Client: The site has a tryptophan in a loop near the end of the target, a tail fiber assembly protein from an unclassified Arsenophonus.

The target sequence is: MLDHRGKTVYDTNNRASCTVDYLGEIKTGFTLLAPSTQFDKRDGKKWVTDNQAVKADQINNANQTKLQLIDEAQSKITLLDRKVRLGMATNSEKTALRAWEMYSVKLNNIDTTTALDIEWPKKPH

The starting antibody Fv is: VH: EVQLVESGAEVKKPGSSVKVSCKASGGNFDVYAYSWVRQAPGQGLEWMGGILVMNGTTNYAQKFQGRVTITADRSTSTVYMELSGLRSEDTAVYYCARGSIYKPFSDLYLWGRGTLVTVSS VL: QSVLTQPPSASGTPGQRVTISCSGSSSNIESNFVYWYQQLPGTAPKLLIYRNSFRPSGVPDRFSGSKSGTSASLAISGLRSEDEADYYCATWDSSLKGLVFGGGTKLTVL

Predicted structure:
Amino acid sequence: MLDHRGKTVYDTNNRASCTVDYLGEIKTGFTLLAPSTQFDKRDGKKWVTDNQAVKADQINNANQTKLQLIDEAQSKITLLDRKVRLGMATNSEKTALRAWEMYSVKLNNIDTTTALDIEWPKKPH
Amino acid sequence: EVQLVESGAEVKKPGSSVKVSCKASGGNFDVYAYSWVRQAPGQGLEWMGGILVMNGTTNYAQKFQGRVTITADRSTSTVYMELSGLRSEDTAVYYCARGSIYKPFSDLYLWGRGTLVTVSS
Amino acid sequence: QSVLTQPPSASGTPGQRVTISCSGSSSNIESNFVYWYQQLPGTAPKLLIYRNSFRPSGVPDRFSGSKSGTSASLAISGLRSEDEADYYCATWDSSLKGLVFGGGTKLTVL
Repeated sequence: MLDHRGKTVYDTNNRASCTVDYLGEIKTGFTLLAPSTQFDKRDGKKWVTDNQAVKADQINNANQTKLQLIDEAQSKITLLDRKVRLGMATNSEKTALRAWEMYSVKLNNIDTTTALDIEWPKKPH
Repeated sequence: EVQLVESGAEVKKPGSSVKVSCKASGGNFDVYAYSWVRQAPGQGLEWMGGILVMNGTTNYAQKFQGRVTITADRSTSTVYMELSGLRSEDTAVYYCARGSIYKPFSDLYLWGRGTLVTVSS
Repeated sequence: QSVLTQPPSASGTPGQRVTISCSGSSSNIESNFVYWYQQLPGTAPKLLIYRNSFRPSGVPDRFSGSKSGTSASLAISGLRSEDEADYYCATWDSSLKGLVFGGGTKLTVL
């Protein structure tokens, strides 16, 4: 008699986990074998990673980072631009405004479909 | 071209501390993570920990918790690793490595040449 | 003792296919992406395979990675003398909350 009680099993359709509370063989539709990623799909008796889905997740992650950096740059630009328009900016703040604007333009031009090693432009200080 | 350059080799006495630097050139230093990996002579690779520069989050391997401190200086694009309470088994080549944004402590796609730290009496 | 187990050595002749295994557990290989690093003598490690089976730019397609369950495998086809190196598998370990490496495999090309 097999005893898998207390072990974690995974639903082969949706990868959801649960704990075995019964004796005998693992119920149909479940496996003791954990998927390696949230992108794994069942191929008969094993998990197979959907490499296109992994790449799409990487691209989405890179796009989120790009948006975060653009949003930060816009916040710096908005404040500095206001100071310049009101005649309250120092010369260093005028220089900083131009640096942040240039940085924002470079960010917008980043190709986030590049795989492992995207070269992000250097942030102004 | 992006490079990682560690500080020069050091000889240390047992019980002391060492602080190794790793200067990153090129790109936006803030968006990357950096790890320290060491290799004792004739031995395998051992991850010590890393830092996500953007928010300063550090992860340390359990073996080094309490002895290792990893920091980053954004103004100089430099990552530091300080290891205290040195023992002879800490003699190793210490590498810094850059991780991708996606899997910052696993995608170690860029490595420095390493620096030797020798601990001897 | 390494968290991930690799054979300490492997060998093959030029043109042959060689496979290097990496055994782990449910807290590491089974649930996380597997990586392979090549270390030529006297040099720093180089990322060879990432996220189970992807190759960085510049790595020839005769290098391939795969995983199943708690095990991963690096295959090198069309073996060449320049492939003589140490090979390390690596993965995140969710229990240890850190990156772990295998003990390394010294590949000799006969």

How do they meet?

Consultant: Numbering each chain sequentially, with no antibody scheme, that tryptophan is target W120. Heavy-chain N28, V31 and Y32 in CDR-H1 gather around it, along with heavy-chain I101 in CDR-H3. Both antibody chains touch nearby target L116 and the target's helical stretch from N51 to L69. Every structure and outcome here comes from calculation, and none from experiment.

Client: Take the best design so far as the reference for each mutant. What does heavy-chain N28->Y / light-chain S53->T do?

Consultant: Predicted affinity decreases sharply. Heavy-chain N28 lies against target W120 and hydrogen-bonds to target Y103 and the backbone of W120 and P121, while light-chain S53 bonds to target N51. Tyrosine may be too large for the asparagine's niche, but the mutant has no reliable modelled placement, and neither swap is isolated.

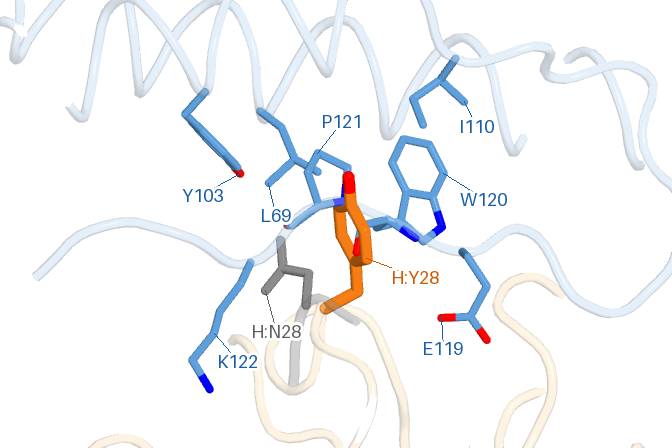
Heavy-chain N28->Y is overlaid on the reference pose, with the old side chain gray, the new one orange and target residues including Y103, W120 and P121 blue. Here and below, any dashes link polar atoms that lie close in one sampled model; a bond that most other predictions lack is treated as absent in the text.

Client: What about heavy-chain Y32->F?

Consultant: That is predicted to be severely damaging. The tyrosine rests against target W120 and hydrogen-bonds to the backbone of target I118 and W120. Phenylalanine keeps the ring but lacks the hydroxyl. Although the mutant's binding geometry is uncertain, the likely lesson is that this hydroxyl fastens CDR-H1 to the target loop.

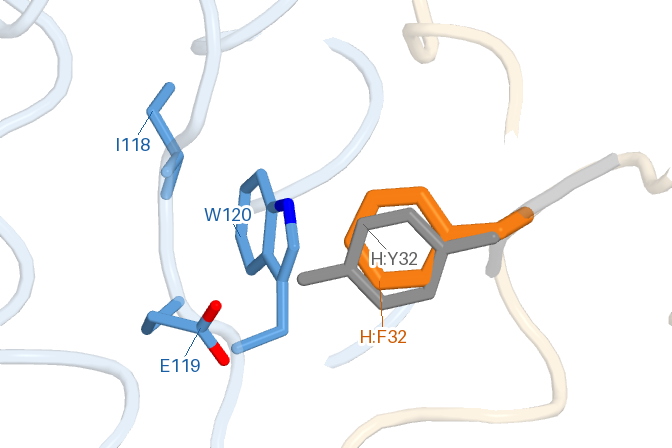
Heavy-chain Y32->F is superimposed on the reference pose beside target I118, E119 and W120.

Client: And the same chemistry nearby, heavy-chain Y34->F?

Consultant: It is predicted to be neutral. Neither ring makes lasting contact with the target, which probably explains why this hydroxyl is dispensable. Light-chain P56 loses its contact with target L116 at no evident cost. The starting design remains the reference.

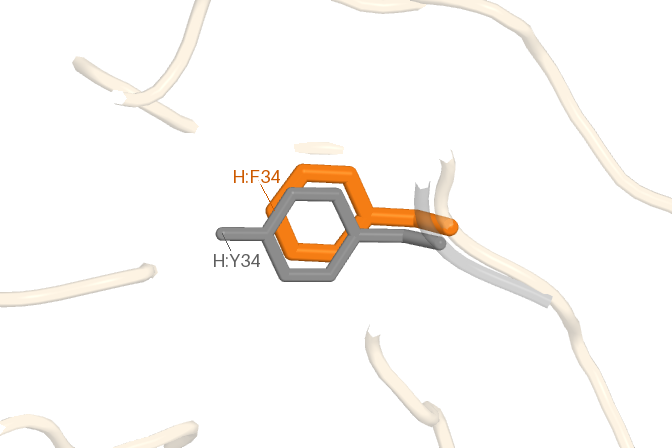
Heavy-chain Y34->F is shown with no target residue near enough to draw.

Client: How does heavy-chain I101->G / light-chain S31->G fare?

Consultant: The modelled interaction gets weaker. In the reference, heavy-chain I101 sits against target T65 and W120, and light-chain S31 only grazes target S36. Glycines remove those side chains and may loosen both loops. With no dependable structure for the mutant, the cause stays open.

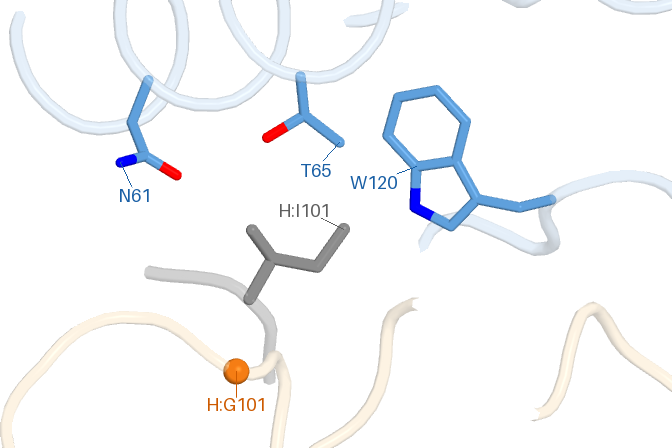
Heavy-chain I101->G is laid over the reference pose near target N61, T65 and W120.

Client: What happens with heavy-chain S100->W?

Consultant: It is computed to be highly unfavorable. This CDR-H3 serine just brushes target L116, but sparse contact need not mean spare room. The bulky indole probably crowds the interface, though the mutant cannot be positioned well enough to confirm that.

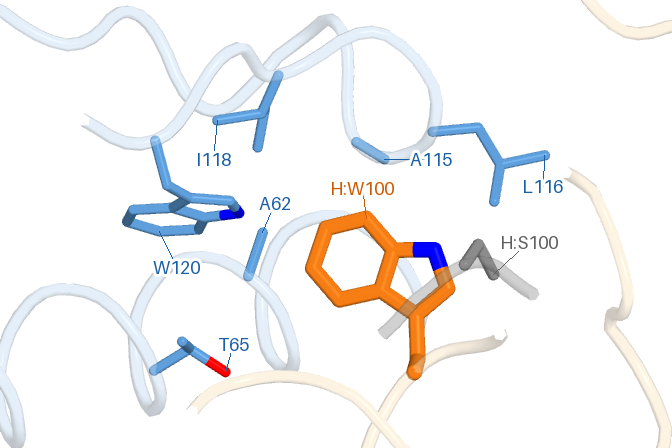
Heavy-chain S100->W appears among target A62, T65, L116 and W120.

Client: And heavy-chain Y102->F?

Consultant: Predicted affinity decreases. This CDR-H3 tyrosine lies along target D57, Q58 and N61 and hydrogen-bonds to D57. Phenylalanine still meets Q58 and N61 but loses D57 altogether, suggesting that this polar helix face suits a ring with a polar tip.

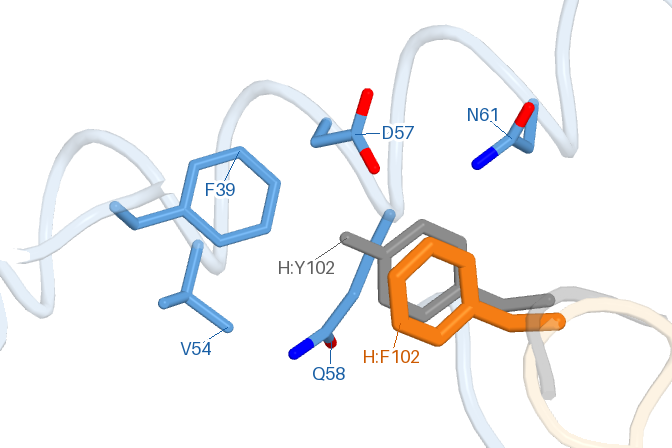
Heavy-chain Y102->F is drawn with target D57, Q58 and N61.

Client: What comes of heavy-chain L108->I?

Consultant: The modelled interaction gets stronger, and this mutant becomes the reference. Neither side chain steadily touches the target, so the different branching may act by reshaping CDR-H3. Heavy-chain Y102 trades its hydrogen bond to target D57 for bonds to target T65 and the N61 backbone. Meanwhile, heavy-chain I101 leaves target T65 and W120, so that packing appears not to be essential.

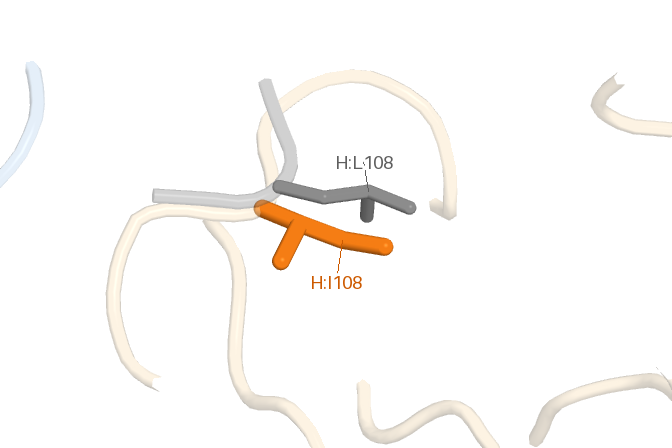
Heavy-chain L108->I is pictured without target residues, as none lies close enough.

Client: How about light-chain R51->G / S53->T?

Consultant: The pair is predicted to be strongly deleterious. In CDR-L2, glycine gives up the arginine's contact with target Q58, and threonine only skims target N51, where serine made a hydrogen bond. A new bond from light-chain Y50 to target K55 does not compensate. The loop seems to lose its hold on the helix, though either swap could be responsible.

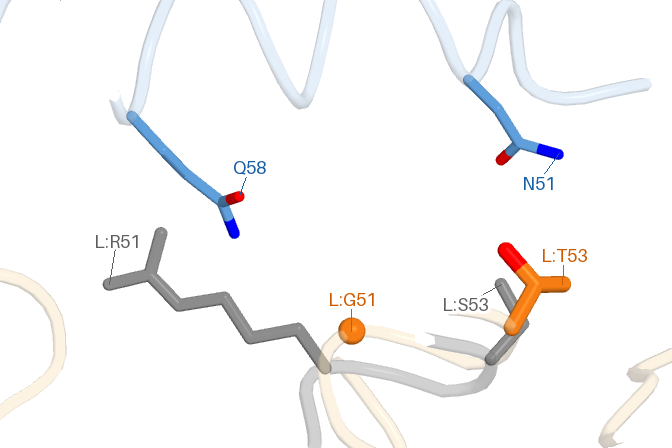
Light-chain R51->G / S53->T is shown beside target N51 and Q58.

Client: What is the result of heavy-chain N28->H / V31->I?

Consultant: Predicted affinity decreases steeply. Both original residues nestle against target W120, and the asparagine also bonds to its backbone and to target Y103. Both replacements are larger, so crowding is plausible, but no trustworthy placement emerges to show it.

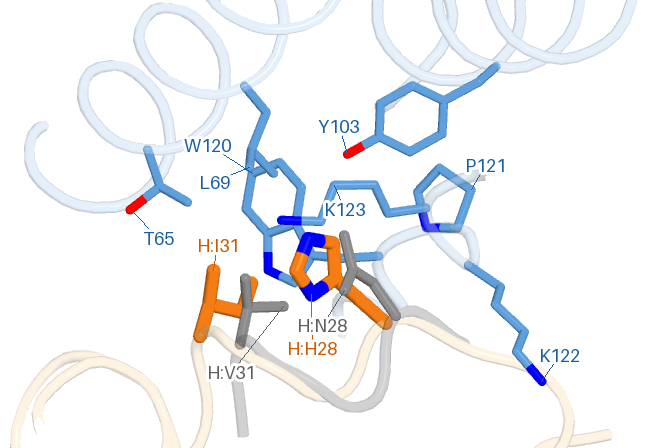
Heavy-chain N28->H / V31->I appears with target L69, Y103 and W120.

Client: And heavy-chain Y102->F / D107->A?

Consultant: That combination is computed to be unfavorable. Phenylalanine touches target N61 and Q64 but cannot keep the tyrosine's hydrogen bonds to T65 and the N61 backbone. Alanine drops the aspartate's contact with target L116, and light-chain S53 loses its bond to target N51. Gains elsewhere, including a salt bridge from light-chain R51 to target D57, fall short. This fits a useful hydroxyl at heavy-chain 102, although the alanine may share the blame.

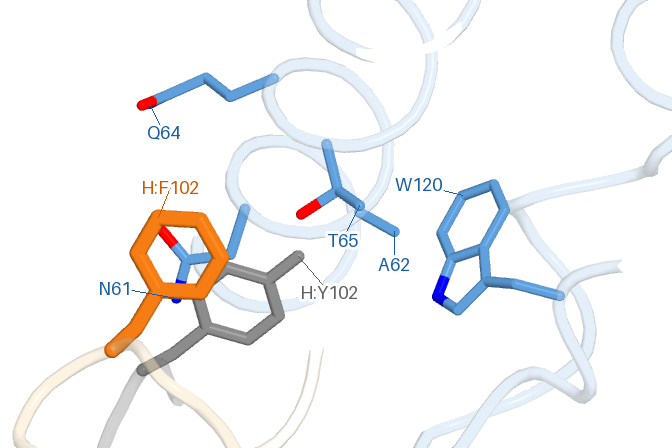
Heavy-chain Y102->F is seen near target N61, Q64 and T65.

Client: What does heavy-chain G27->D / light-chain N32->W give?

Consultant: The modelled interaction gets much weaker. Heavy-chain G27 hydrogen-bonds through its backbone to target E119, and light-chain N32 has only a glancing contact with target S36. Aspartate could repel E119, or tryptophan could be too bulky. Both are conjectures, since the mutant's arrangement on the target is unresolved.

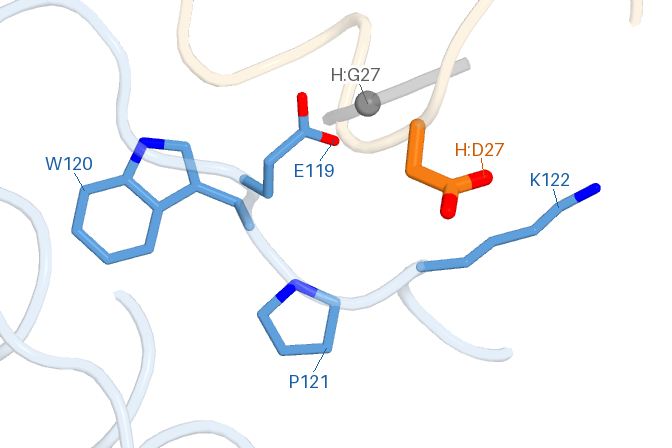
Heavy-chain G27->D is drawn alongside target E119, W120, P121 and K122.

Client: What about heavy-chain G26->R / light-chain E30->M?

Consultant: This is predicted to be advantageous, and both swaps join the reference. Where glycine hardly reached target E119, arginine lies against it and forms a salt bridge. Methionine keeps the glutamate's contact with target A34. Heavy-chain S25 gains a backbone hydrogen bond to target K122, while heavy-chain V2 lets go of target E119. Charge pairing is an attractive explanation, but removing the light-chain charge may also help.

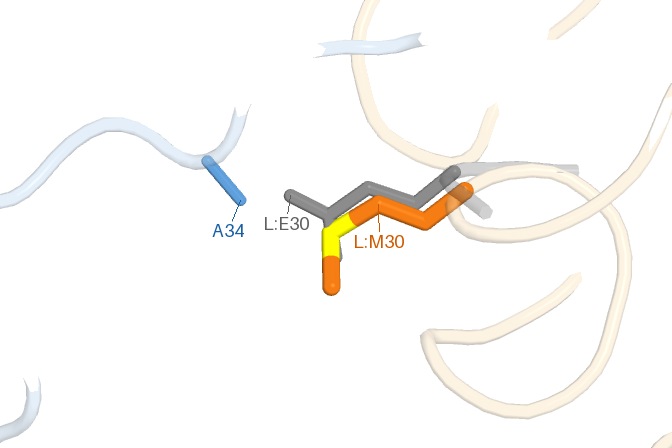
Light-chain E30->M is shown next to target A34.

Client: How does heavy-chain S100->N / light-chain M30->G turn out?

Consultant: Predicted affinity increases, making this the new reference. Asparagine hydrogen-bonds to the backbone of target L116, a residue serine scarcely reached, so a modest polar group may fit where tryptophan apparently does not. Glycine leaves target A34 and just skirts P35 and S36. Heavy-chain V31 gains contact with target T65, and heavy-chain Y102 exchanges its bonds to target N61 and T65 for one to the A115 backbone, also touching A62. The credit cannot be divided between the swaps.

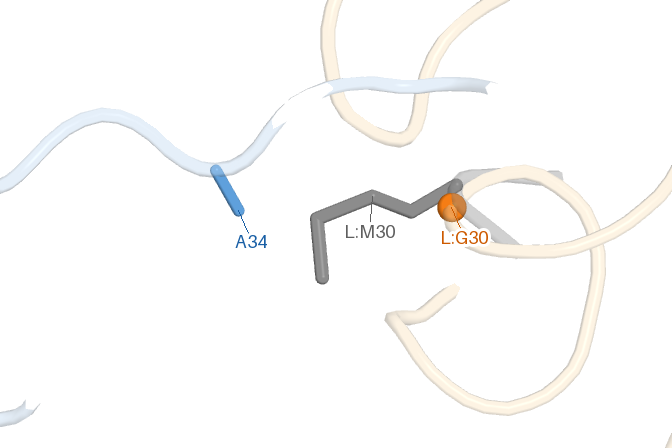
Light-chain M30->G is pictured with target A34.

Client: And heavy-chain N28->V / light-chain Y50->F?

Consultant: It is predicted to be very damaging. Valine cannot reproduce the asparagine's side-chain hydrogen bonding near target Y103 and W120, while phenylalanine removes the hydroxyl from a framework residue bordering target L116. The mutant yields no convincing complex. Each mutant replacing heavy-chain N28 has fared badly, which implicates that residue, though always alongside another swap.

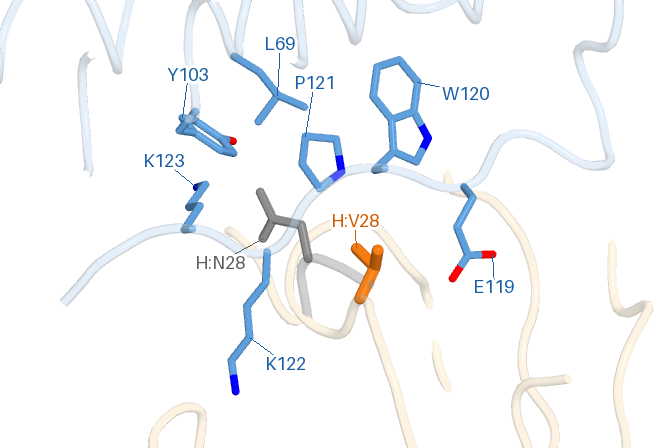
Heavy-chain N28->V appears near target Y103, W120 and P121.

Client: What follows from heavy-chain Y102->S / Y109->N?

Consultant: The modelled interaction gets far weaker. Serine keeps contact with target N61 but loses A62 and A115. Asparagine still touches target L116 and bonds to its backbone, but loses D117, while heavy-chain N100 gives up its own bond to target L116. Heavy-chain R98 gains a salt bridge to target E119, yet the new polar contacts seemingly cannot replace the broad surfaces of the aromatic rings.

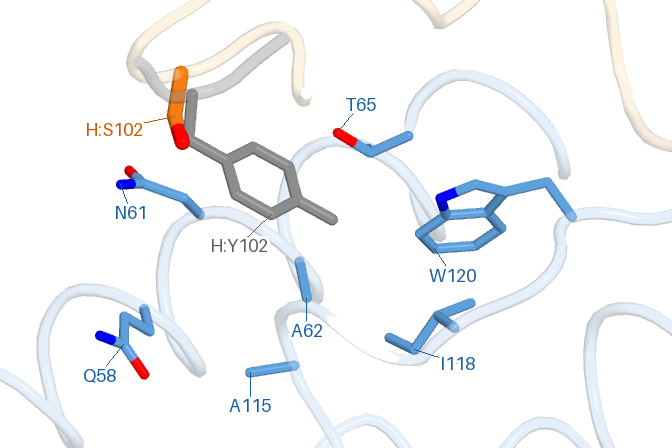
Heavy-chain Y102->S is drawn among target N61, A62, T65 and A115.

Client: What about light-chain R51->K / P56->F?

Consultant: The pair is predicted to be tolerated, with no clear gain, so the reference stands. Arginine leaned on target Q58, whereas lysine hydrogen-bonds to it and touches V54. Phenylalanine keeps proline's contact with target L116 and adds D117. Heavy-chain Y102 shifts its bonding from target A115 back to N61 and T65, and light-chain K67 loses a bond to the target S36 backbone. These gains and losses may simply cancel.

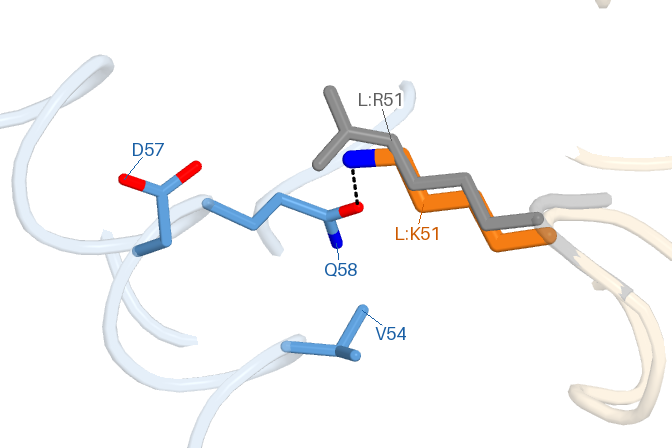
Light-chain R51->K is shown with target V54, D57 and Q58.

Client: Which design is best overall?

Consultant: The one carrying heavy-chain G26->R / S100->N / L108->I and light-chain E30->G. Its predicted binding is far stronger than the starting design's, and its interface is modelled with confidence.

Its sequence is: VH: EVQLVESGAEVKKPGSSVKVSCKASRGNFDVYAYSWVRQAPGQGLEWMGGILVMNGTTNYAQKFQGRVTITADRSTSTVYMELSGLRSEDTAVYYCARGNIYKPFSDIYLWGRGTLVTVSS VL: QSVLTQPPSASGTPGQRVTISCSGSSSNIGSNFVYWYQQLPGTAPKLLIYRNSFRPSGVPDRFSGSKSGTSASLAISGLRSEDEADYYCATWDSSLKGLVFGGGTKLTVL

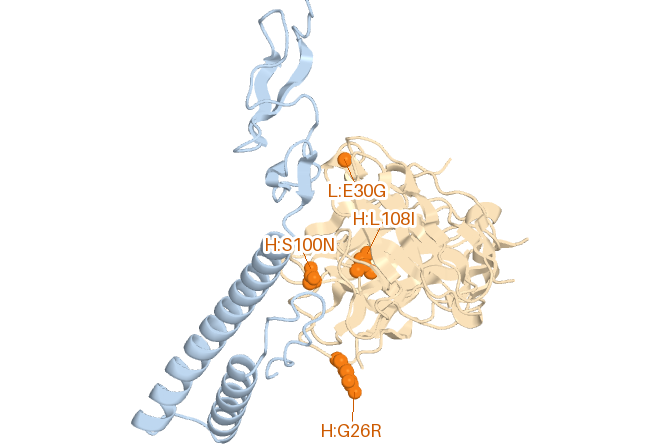
The whole final complex is shown with the target pale blue, the binder pale orange and side chains that differ from the start as orange spheres.

Client: So what does this target want from a binder?

Consultant: The predictions favor close packing around target L116 and W120, combined with hydrogen bonds to that loop's backbone. The clearest requirement is tyrosine at heavy-chain 32. Tyrosine is also preferred at heavy-chain 102, facing the helix, although its bonding partner varies. Isoleucine at heavy-chain 108 helps, probably indirectly.

Paired swaps give less certain support to asparagine at heavy-chain 28 and 100, compact valine at heavy-chain 31, an aromatic ring at heavy-chain 109, and a long basic side chain at light-chain 51 beside target Q58. They also favor glycine at light-chain 30 and arginine at heavy-chain 26, which still touches target E119 in the final model, though without the salt bridge.

The predictions argue against removing the hydroxyl from heavy-chain Y32 or Y102 and against tryptophan at heavy-chain 100. More tentatively, they discourage enlarging the residues around target W120, placing an acid beside target E119, or cutting heavy-chain I101 or light-chain R51 down to glycine.